Nanobody substitutions against a Brucellaceae cytoplasmic protein

The surface this nanobody covers is mostly helical, a patch of aromatic and aliphatic side chains mixed with charged and polar ones. It belongs to the target, a cytoplasmic protein from Brucellaceae, and the sequence here may be just one domain of that protein.

Target sequence: MPFSRDYYFKRFKPAELEQLQAAFMETCQRLGRCPITSPQKDEMALEIIQIYECGISDPQKIADLMIRVESVKPKPYAEQIFEQDLDRSVKNA

Starting nanobody: QVQLQESGGGLVQPGGSLRLSCAASGFTVSDYLMSWVRQAPGEGREWVSDIWPGGGRTFYADSVKGRFTIARDNVKNTLYLLMDSLKSDDTAVYYCARIDDPLGLIPGDDGVHWGQGTQVTVSS

Structure prediction before any mutation:
């Protein structure tokens, strides 16, 4: 079964979840991160929800802010579009 | 080996109170999105409350707001749900959950680690 519909439906309305998922997918695309296997996926999801709760619902604007947030984080260069950190992450699995 | 074990359920009269506990092992509760989710007989699962990693910001379903409090004890690595002013509609199995896929992008339940649940029955 997919993620429990009861959790998503009751936590977010269906339209809100679609906006959040679109923002997540756009952010992943721009950063070259796999939405399923990226070690950052959970942190990114929570950051996107946080931006949404501040009143920004447009997926493209959320992605714009996410790119800005990611640009100021300390990043190993191995987390660029083509590579994953091998120490703690599954690379492109 | 993520494990979650709920306890503290039971039979209580309307207006009563209960405290549910969820002992966690294999991870640190303050690092993850932790939730309480309940399921009444013959119904789908209903999200009850979240506590977010780090600073511990909390959220509640409208049906429990003002009556339930989610909390965690990082020393005991335990999640709590303090339930006050219980109503018959609160009767359900209550599950502790670690939410790894809050946006529902992974097929199946692989983005959620569930406990086995604890029964709460509110009956006159």
């Amino acid at each position: 079964m997919p993620f429990s519909r009861d959790y998503y439906f009751k936590r977010f309305k269906p339209a809100e979840l679609e906006q959040l998922q679109a923002a997540f997918m756009e952010t992943c695309q721009r950063l070259g991160r796999c939405p399923i296997t990226s070690p950052q996926k959970d942190e990114m999801a929570l950051e996107i929800i946080q931006i949404y709760e501040c009143g920004i619902s447009d997926p493209q604007k959320i992605a714009d802010l996410m790119i800005r947030v990611e640009s100021v984080k300390p990043k190993p260069y191995a987390e660029q579009i083509f590579e994953q950190d091998l120490d703690r992450s599954v690379k492109n699995a | 080996q993520v494990q979650l074990q709920e306890s503290g359920g039971g039979l209580v009269q309307p207006g009563g109170s209960l405290r549910l506990s969820c002992a966690a092992s294999g991870f640190t509760v303050s690092d993850y999105l932790m939730s309480w989710v309940r399921q009444a007989p013959g119904e789908g699962r209903e999200w009850v409350s979240d506590i977010w990693p780090g600073g511990g910001r909390t959220f509640y379903a409208d049906s429990v707001k003002g009556r339930f409090t989610i909390a965690r004890d990082n020393v005991k690595n335990t999640l709590y749900l303090l339930m006050d002013s219980l109503k018959s509609d609160d009767t359900a199995v209550y599950y502790c959950a670690r939410i790894d896929d809050p946006l529902g992008l992974i097929p199946g339940d692989d983005g959620v680690h569930w406990g086995q649940g604890t029964q709460v029955t509110v009956s006159s």

All structures and outcomes come from computation, not from experiment. Numbering runs sequentially along each chain and follows no antibody scheme. Every substitution is in the binder, and each mutant is made from and compared with the parent, the best design so far.

1. Does L33F, at a CDR1 leucine resting against target L46, weaken or strengthen the predicted grip? It weakens it. The mutant cannot be placed on the target with confidence, so crowding by the larger ring is only a guess.

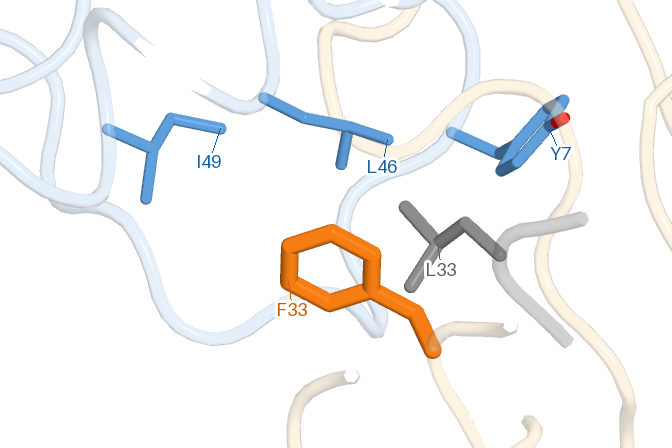
L33F is shown with the old side chain in gray, the new one in orange, and target Y7, L46 and I49 in blue. Throughout, dashed lines are the polar contacts of just the one model drawn; some don't hold up in repeat predictions, and the text doesn't count them.

2. Is G104I, at a CDR3 glycine whose backbone hydrogen-bonds to target Y8, a gain-of-affinity substitution? No, it reduces predicted affinity. No reliable binding arrangement emerges. The loop may need a backbone shape that comes easily to glycine and poorly to branched isoleucine.

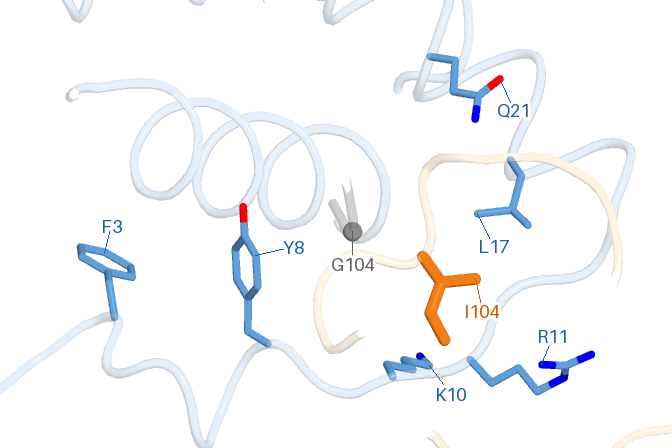
G104I is shown with target residues including Y8, L17 and Q21.

3. With G104P, replacing the same glycine bonded to target Y8, is binding tightened or loosened? Loosened, by the look of the prediction, and placement is again uncertain. Proline restricts the backbone and has no amide hydrogen, so this too fits a need for glycine's freedom.

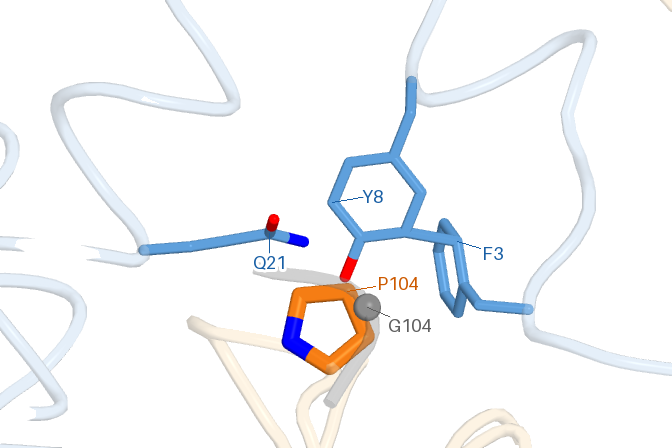
G104P is laid onto the parent's pose beside target F3, Y8 and Q21.

4. Is W52T, which removes a CDR2 ring lying against target I49 and Q50, an improvement over the parent? No, predicted binding is on par, and the parent stays. Threonine only grazes target L46, but the binder shifts: its L33 meets target D42, while its S35 hydrogen-bonds to target Y7 and its V37 leans on that ring. These contacts may offset the loss.

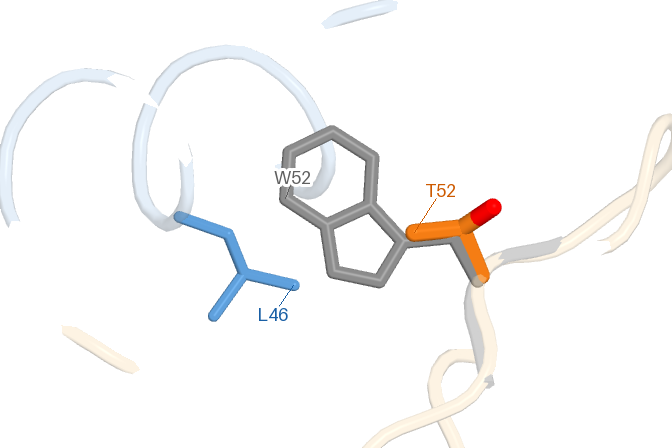
W52T is shown near target L46, with the old binder laid onto the new pose.

5. Which direction does binding move with L103F, at a CDR3 leucine nestled among target L20, F24, A45 and I49 with a backbone hydrogen bond to Q21? Sharply upward in the prediction, and this mutant becomes the parent. Phenylalanine keeps all those contacts and also reaches target F12 and L17, suggesting a hydrophobic pocket that leucine only partly fills. Binder W52 trades target Q50 for D42 and A45, and binder P53 also meets D42.

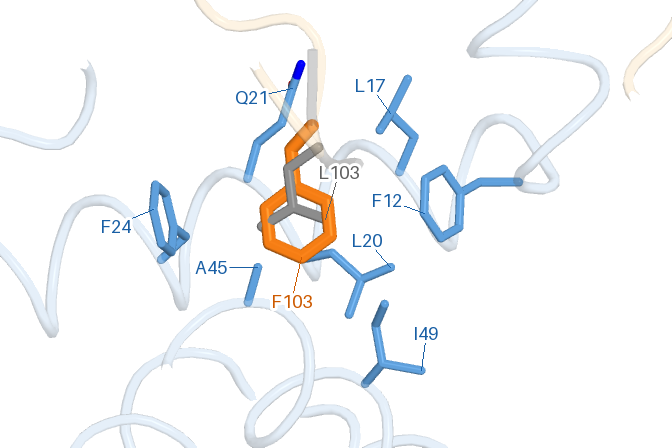
L103F is shown among target F12, L17, L20, Q21, F24, A45 and I49.

6. Does P107G, at a CDR3 proline with no lasting target contact, weaken or strengthen the grip? Neither, the computed grip is essentially unchanged, and proline stays. Glycine merely brushes target P2 and F3, so this position seems to contribute little.

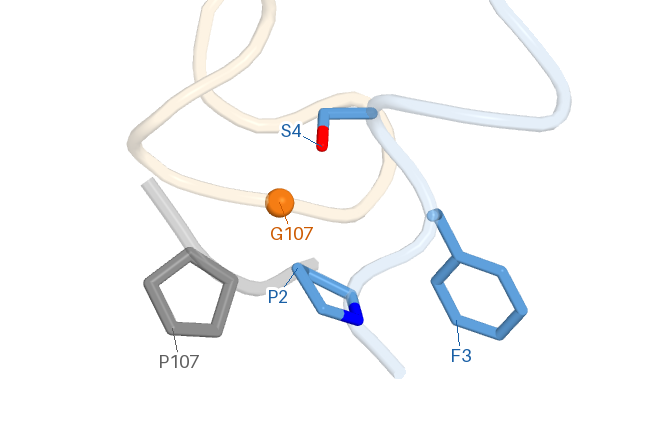
P107G is shown with target P2, F3 and S4.

7. Is I106G, which strips away a CDR3 side chain lying on target I36, a gain-of-affinity substitution? No, modelled affinity falls. Glycine retains only a faint touch on I36, so the likely cost is lost hydrophobic contact, perhaps along with a looser loop.

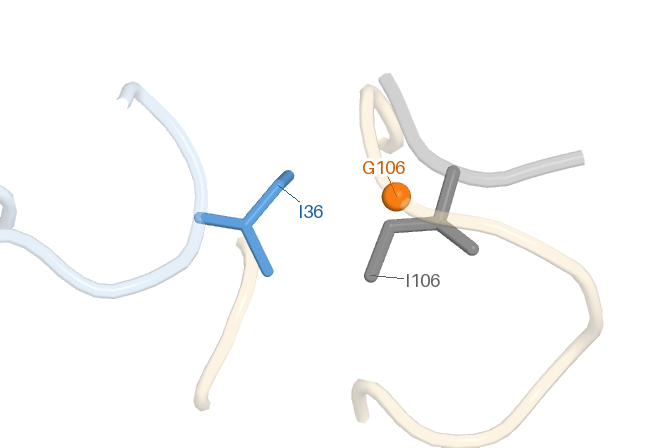
I106G is shown beside target I36.

8. With G104N, at the CDR3 glycine that now lightly touches target R5, Y8 and Q21, is binding tightened or loosened? Greatly loosened, according to the model. Asparagine meets target S4 and Y7 and makes a backbone hydrogen bond to Q21, but binder D101 loses its backbone bond to target Y8 and binder P102 leaves target A45. As with isoleucine and proline, replacing glycine probably distorts the loop.

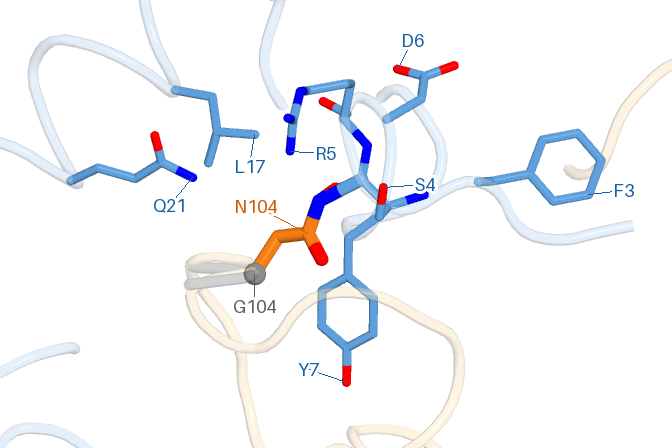
G104N is shown with target residues including S4, R5, Y7 and Q21.

9. Is V112W, at a CDR3 valine that has no consistent target contact in this parent, an improvement? No, it is a large step backward in predicted binding. Tryptophan reaches target F9, but binder D101 and P102 again lose their holds on target Y8 and A45. Making room for the ring may displace the loop.

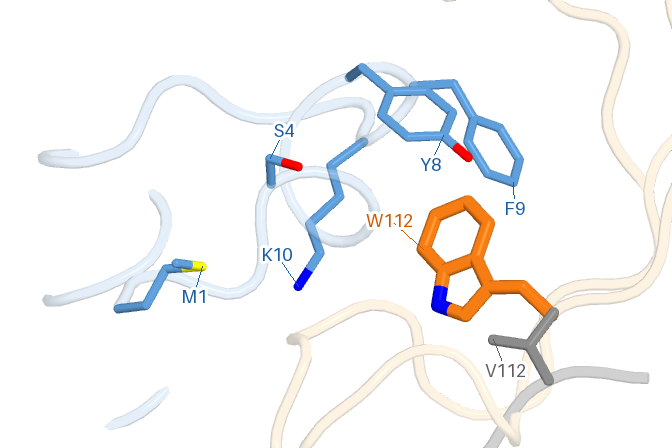
V112W is shown with target M1, S4, Y8, F9 and K10.

10. Which direction does binding move with P102L, at the CDR3 proline seated on target A45? Downward, as computed. Leucine contacts target F12 instead, and binder G108 gains a backbone hydrogen bond to target Y7, while the one from binder D101 to target Y8 disappears. Proline's rigidity may help hold its neighbors in place.

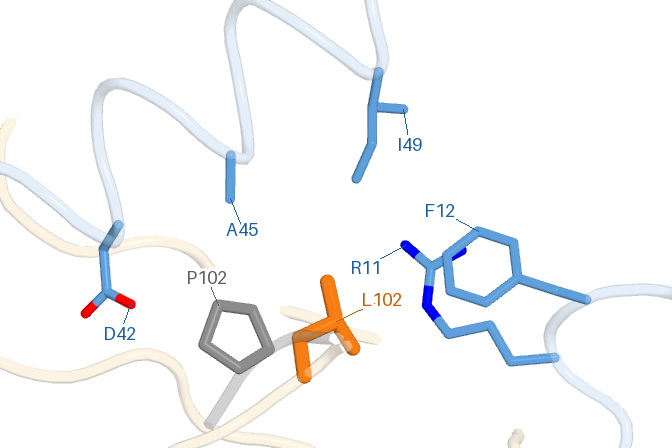
P102L is shown with target R11, F12, D42, A45 and I49.

11. Does L105F, at a CDR3 leucine spanning target Q21, F24 and M25, weaken or strengthen the grip? Neither, the predicted grip is about the same, and leucine stays. The ring touches the same residues, so its extra bulk apparently finds nothing more to fill.

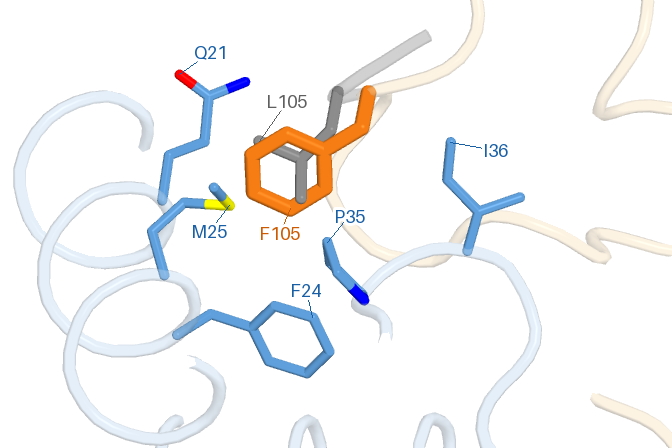
L105F is shown with target Q21, F24, M25, P35 and I36.

12. Is L33R, at the CDR1 leucine that now only skims target D42, a gain-of-affinity substitution? No, it reduces predicted affinity severely. Arginine ends up near target R11, and repulsion between the positive charges probably outweighs a new contact from binder P102 to target K41. Given the phenylalanine result, size may matter too.

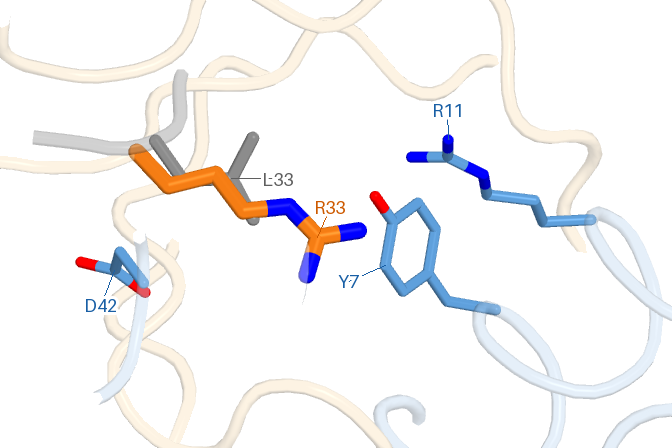
L33R is shown with target Y7, R11 and D42.

13. With F103V, at the CDR3 ring surrounded by target F12, L17, L20, F24, A45 and I49, is binding tightened or loosened? Much loosened, by the look of the model, which finds no dependable placement. Valine is presumably too short for the pocket, consistent with phenylalanine's advantage over leucine.

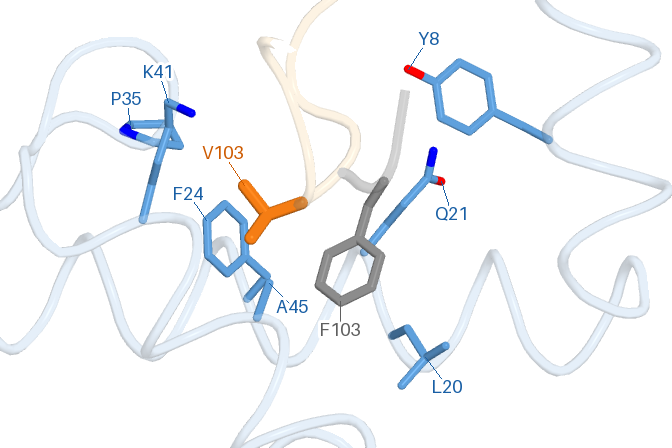
F103V is laid onto the parent's pose with target residues including L20, Q21, F24 and A45.

14. Is F59Y, at a CDR2 ring resting on target L46 and I49, an improvement over the parent? Yes, predicted binding improves, and this mutant becomes the parent. Tyrosine keeps target L46 and exchanges I49 for E53, with which it also forms a hydrogen bond. The added hydroxyl suits a carboxylate partner and likely explains the gain.

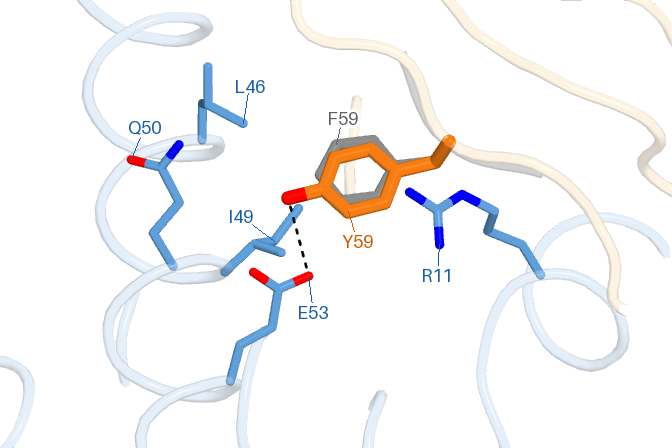
F59Y is shown with target R11, L46, I49, Q50 and E53.

15. Which direction does binding move with Y32F, at a CDR1 tyrosine in glancing contact with target D42? Nowhere; the prediction stays flat, and tyrosine is kept. Phenylalanine touches D42 just as lightly, suggesting that this hydroxyl does little at the interface.

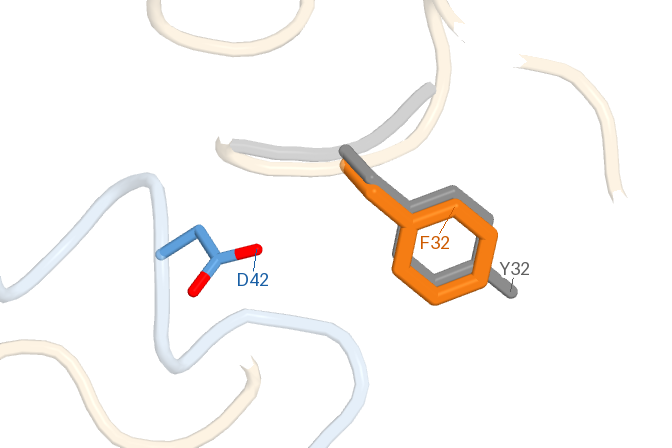
Y32F is shown beside target D42.

16. Does Y59H, at the CDR2 tyrosine that touches target L46 and hydrogen-bonds to E53, weaken or strengthen the grip? It weakens the modelled grip. Histidine loses the bond and only grazes target R11 and L46. The binder shifts, its V37, W47 and I99 leaving target Y7 as its V37, R45 and W47 engage target F9. The shorter ring probably cannot bridge target L46 and E53.

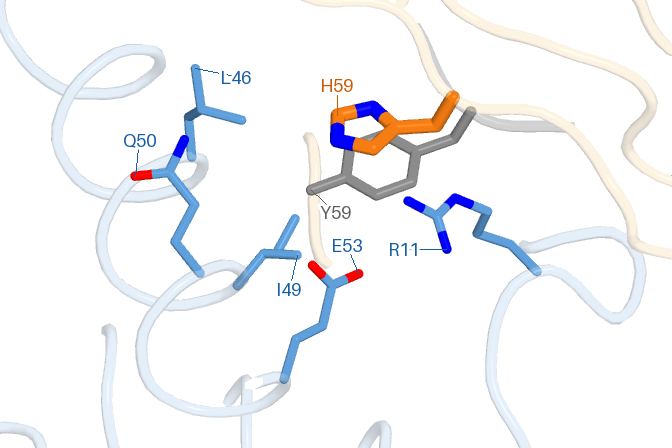
Y59H is shown with target R11, L46, I49, Q50 and E53.

17. Is W52S, at the CDR2 tryptophan now covering target D42, A45, L46 and I49, a gain-of-affinity substitution? No, predicted affinity drops steeply. Serine scarcely reaches target E43 and L46, and the binder moves. Its L33 gains target D42 and L46 and its V37 gains target F9, but its V37 and W47 lose target Y7 and its R57 loses target L46. Rearrangement seems to compensate less well than it does with threonine, though the parents differ, so the side chain alone may not explain the contrast.

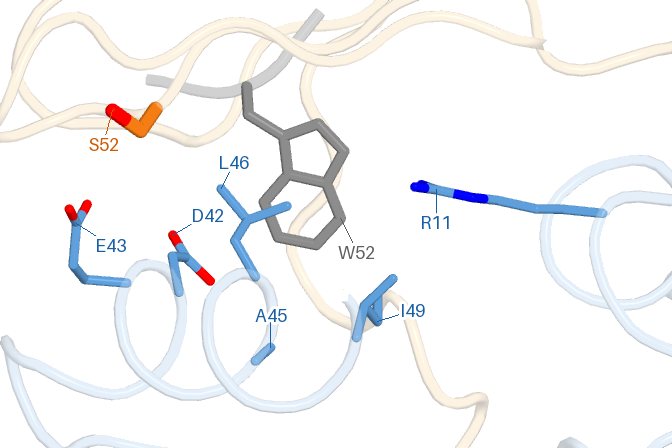
W52S is shown with target R11, D42, E43, A45, L46 and I49.

18. With S35T, at a CDR1 serine just brushing target Y7, is binding tightened or loosened? Seemingly neither in the prediction, and serine stays. Threonine makes no persistent target contact, and there is probably little to lose here.

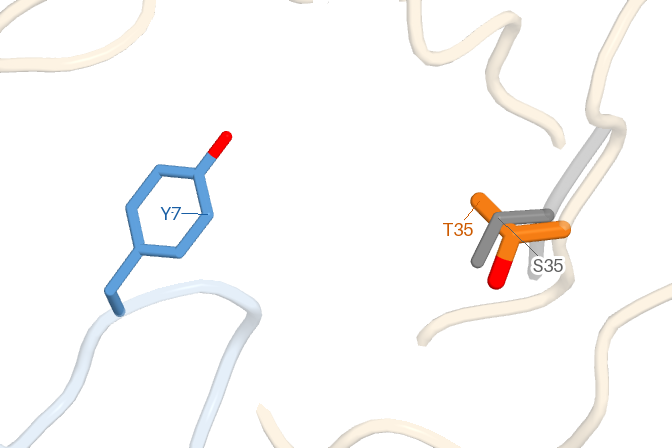
S35T is shown beside target Y7.

The best design overall is L103F/F59Y. It is predicted to bind far better than the starting nanobody, and its interface is modelled with confidence.

Final nanobody: QVQLQESGGGLVQPGGSLRLSCAASGFTVSDYLMSWVRQAPGEGREWVSDIWPGGGRTYYADSVKGRFTIARDNVKNTLYLLMDSLKSDDTAVYYCARIDDPFGLIPGDDGVHWGQGTQVTVSS

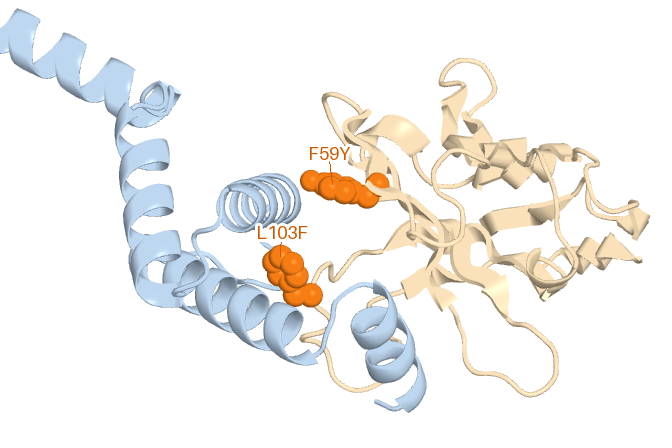
The final complex has the target in pale blue, the binder in pale orange and the L103F/F59Y side chains as orange spheres.

What does this target want from a binder? The predictions favor, above all, phenylalanine at binder position 103, filling the hydrophobic pocket of target F12, L17, L20, F24, A45 and I49. Around it they favor a CDR3 that keeps its shape, with proline at 102, glycine at 104 and the D101 backbone bond to target Y8. Hydrophobic side chains extend this contact: leucine or phenylalanine at 105, and isoleucine at 106 against target I36.

In CDR2, they favor tyrosine at 59 to reach both target L46 and E53, and, once F103 is present, tryptophan at 52 across the helix from target D42 to I49. The final model also has binder V37, W47 and I99 against target Y7 and a salt bridge from binder D50 to target R11, although no mutant tests these positions directly.

The predictions argue against shrinking binder positions 59, 103 or 106, putting serine at 52, replacing P102 or G104, adding bulk at 33 or 112, and bringing positive charge near target R11. The substitutions tried at 32, 35, 105 and 107 make little computed difference. New contacts are expected to help most when the main existing ones survive.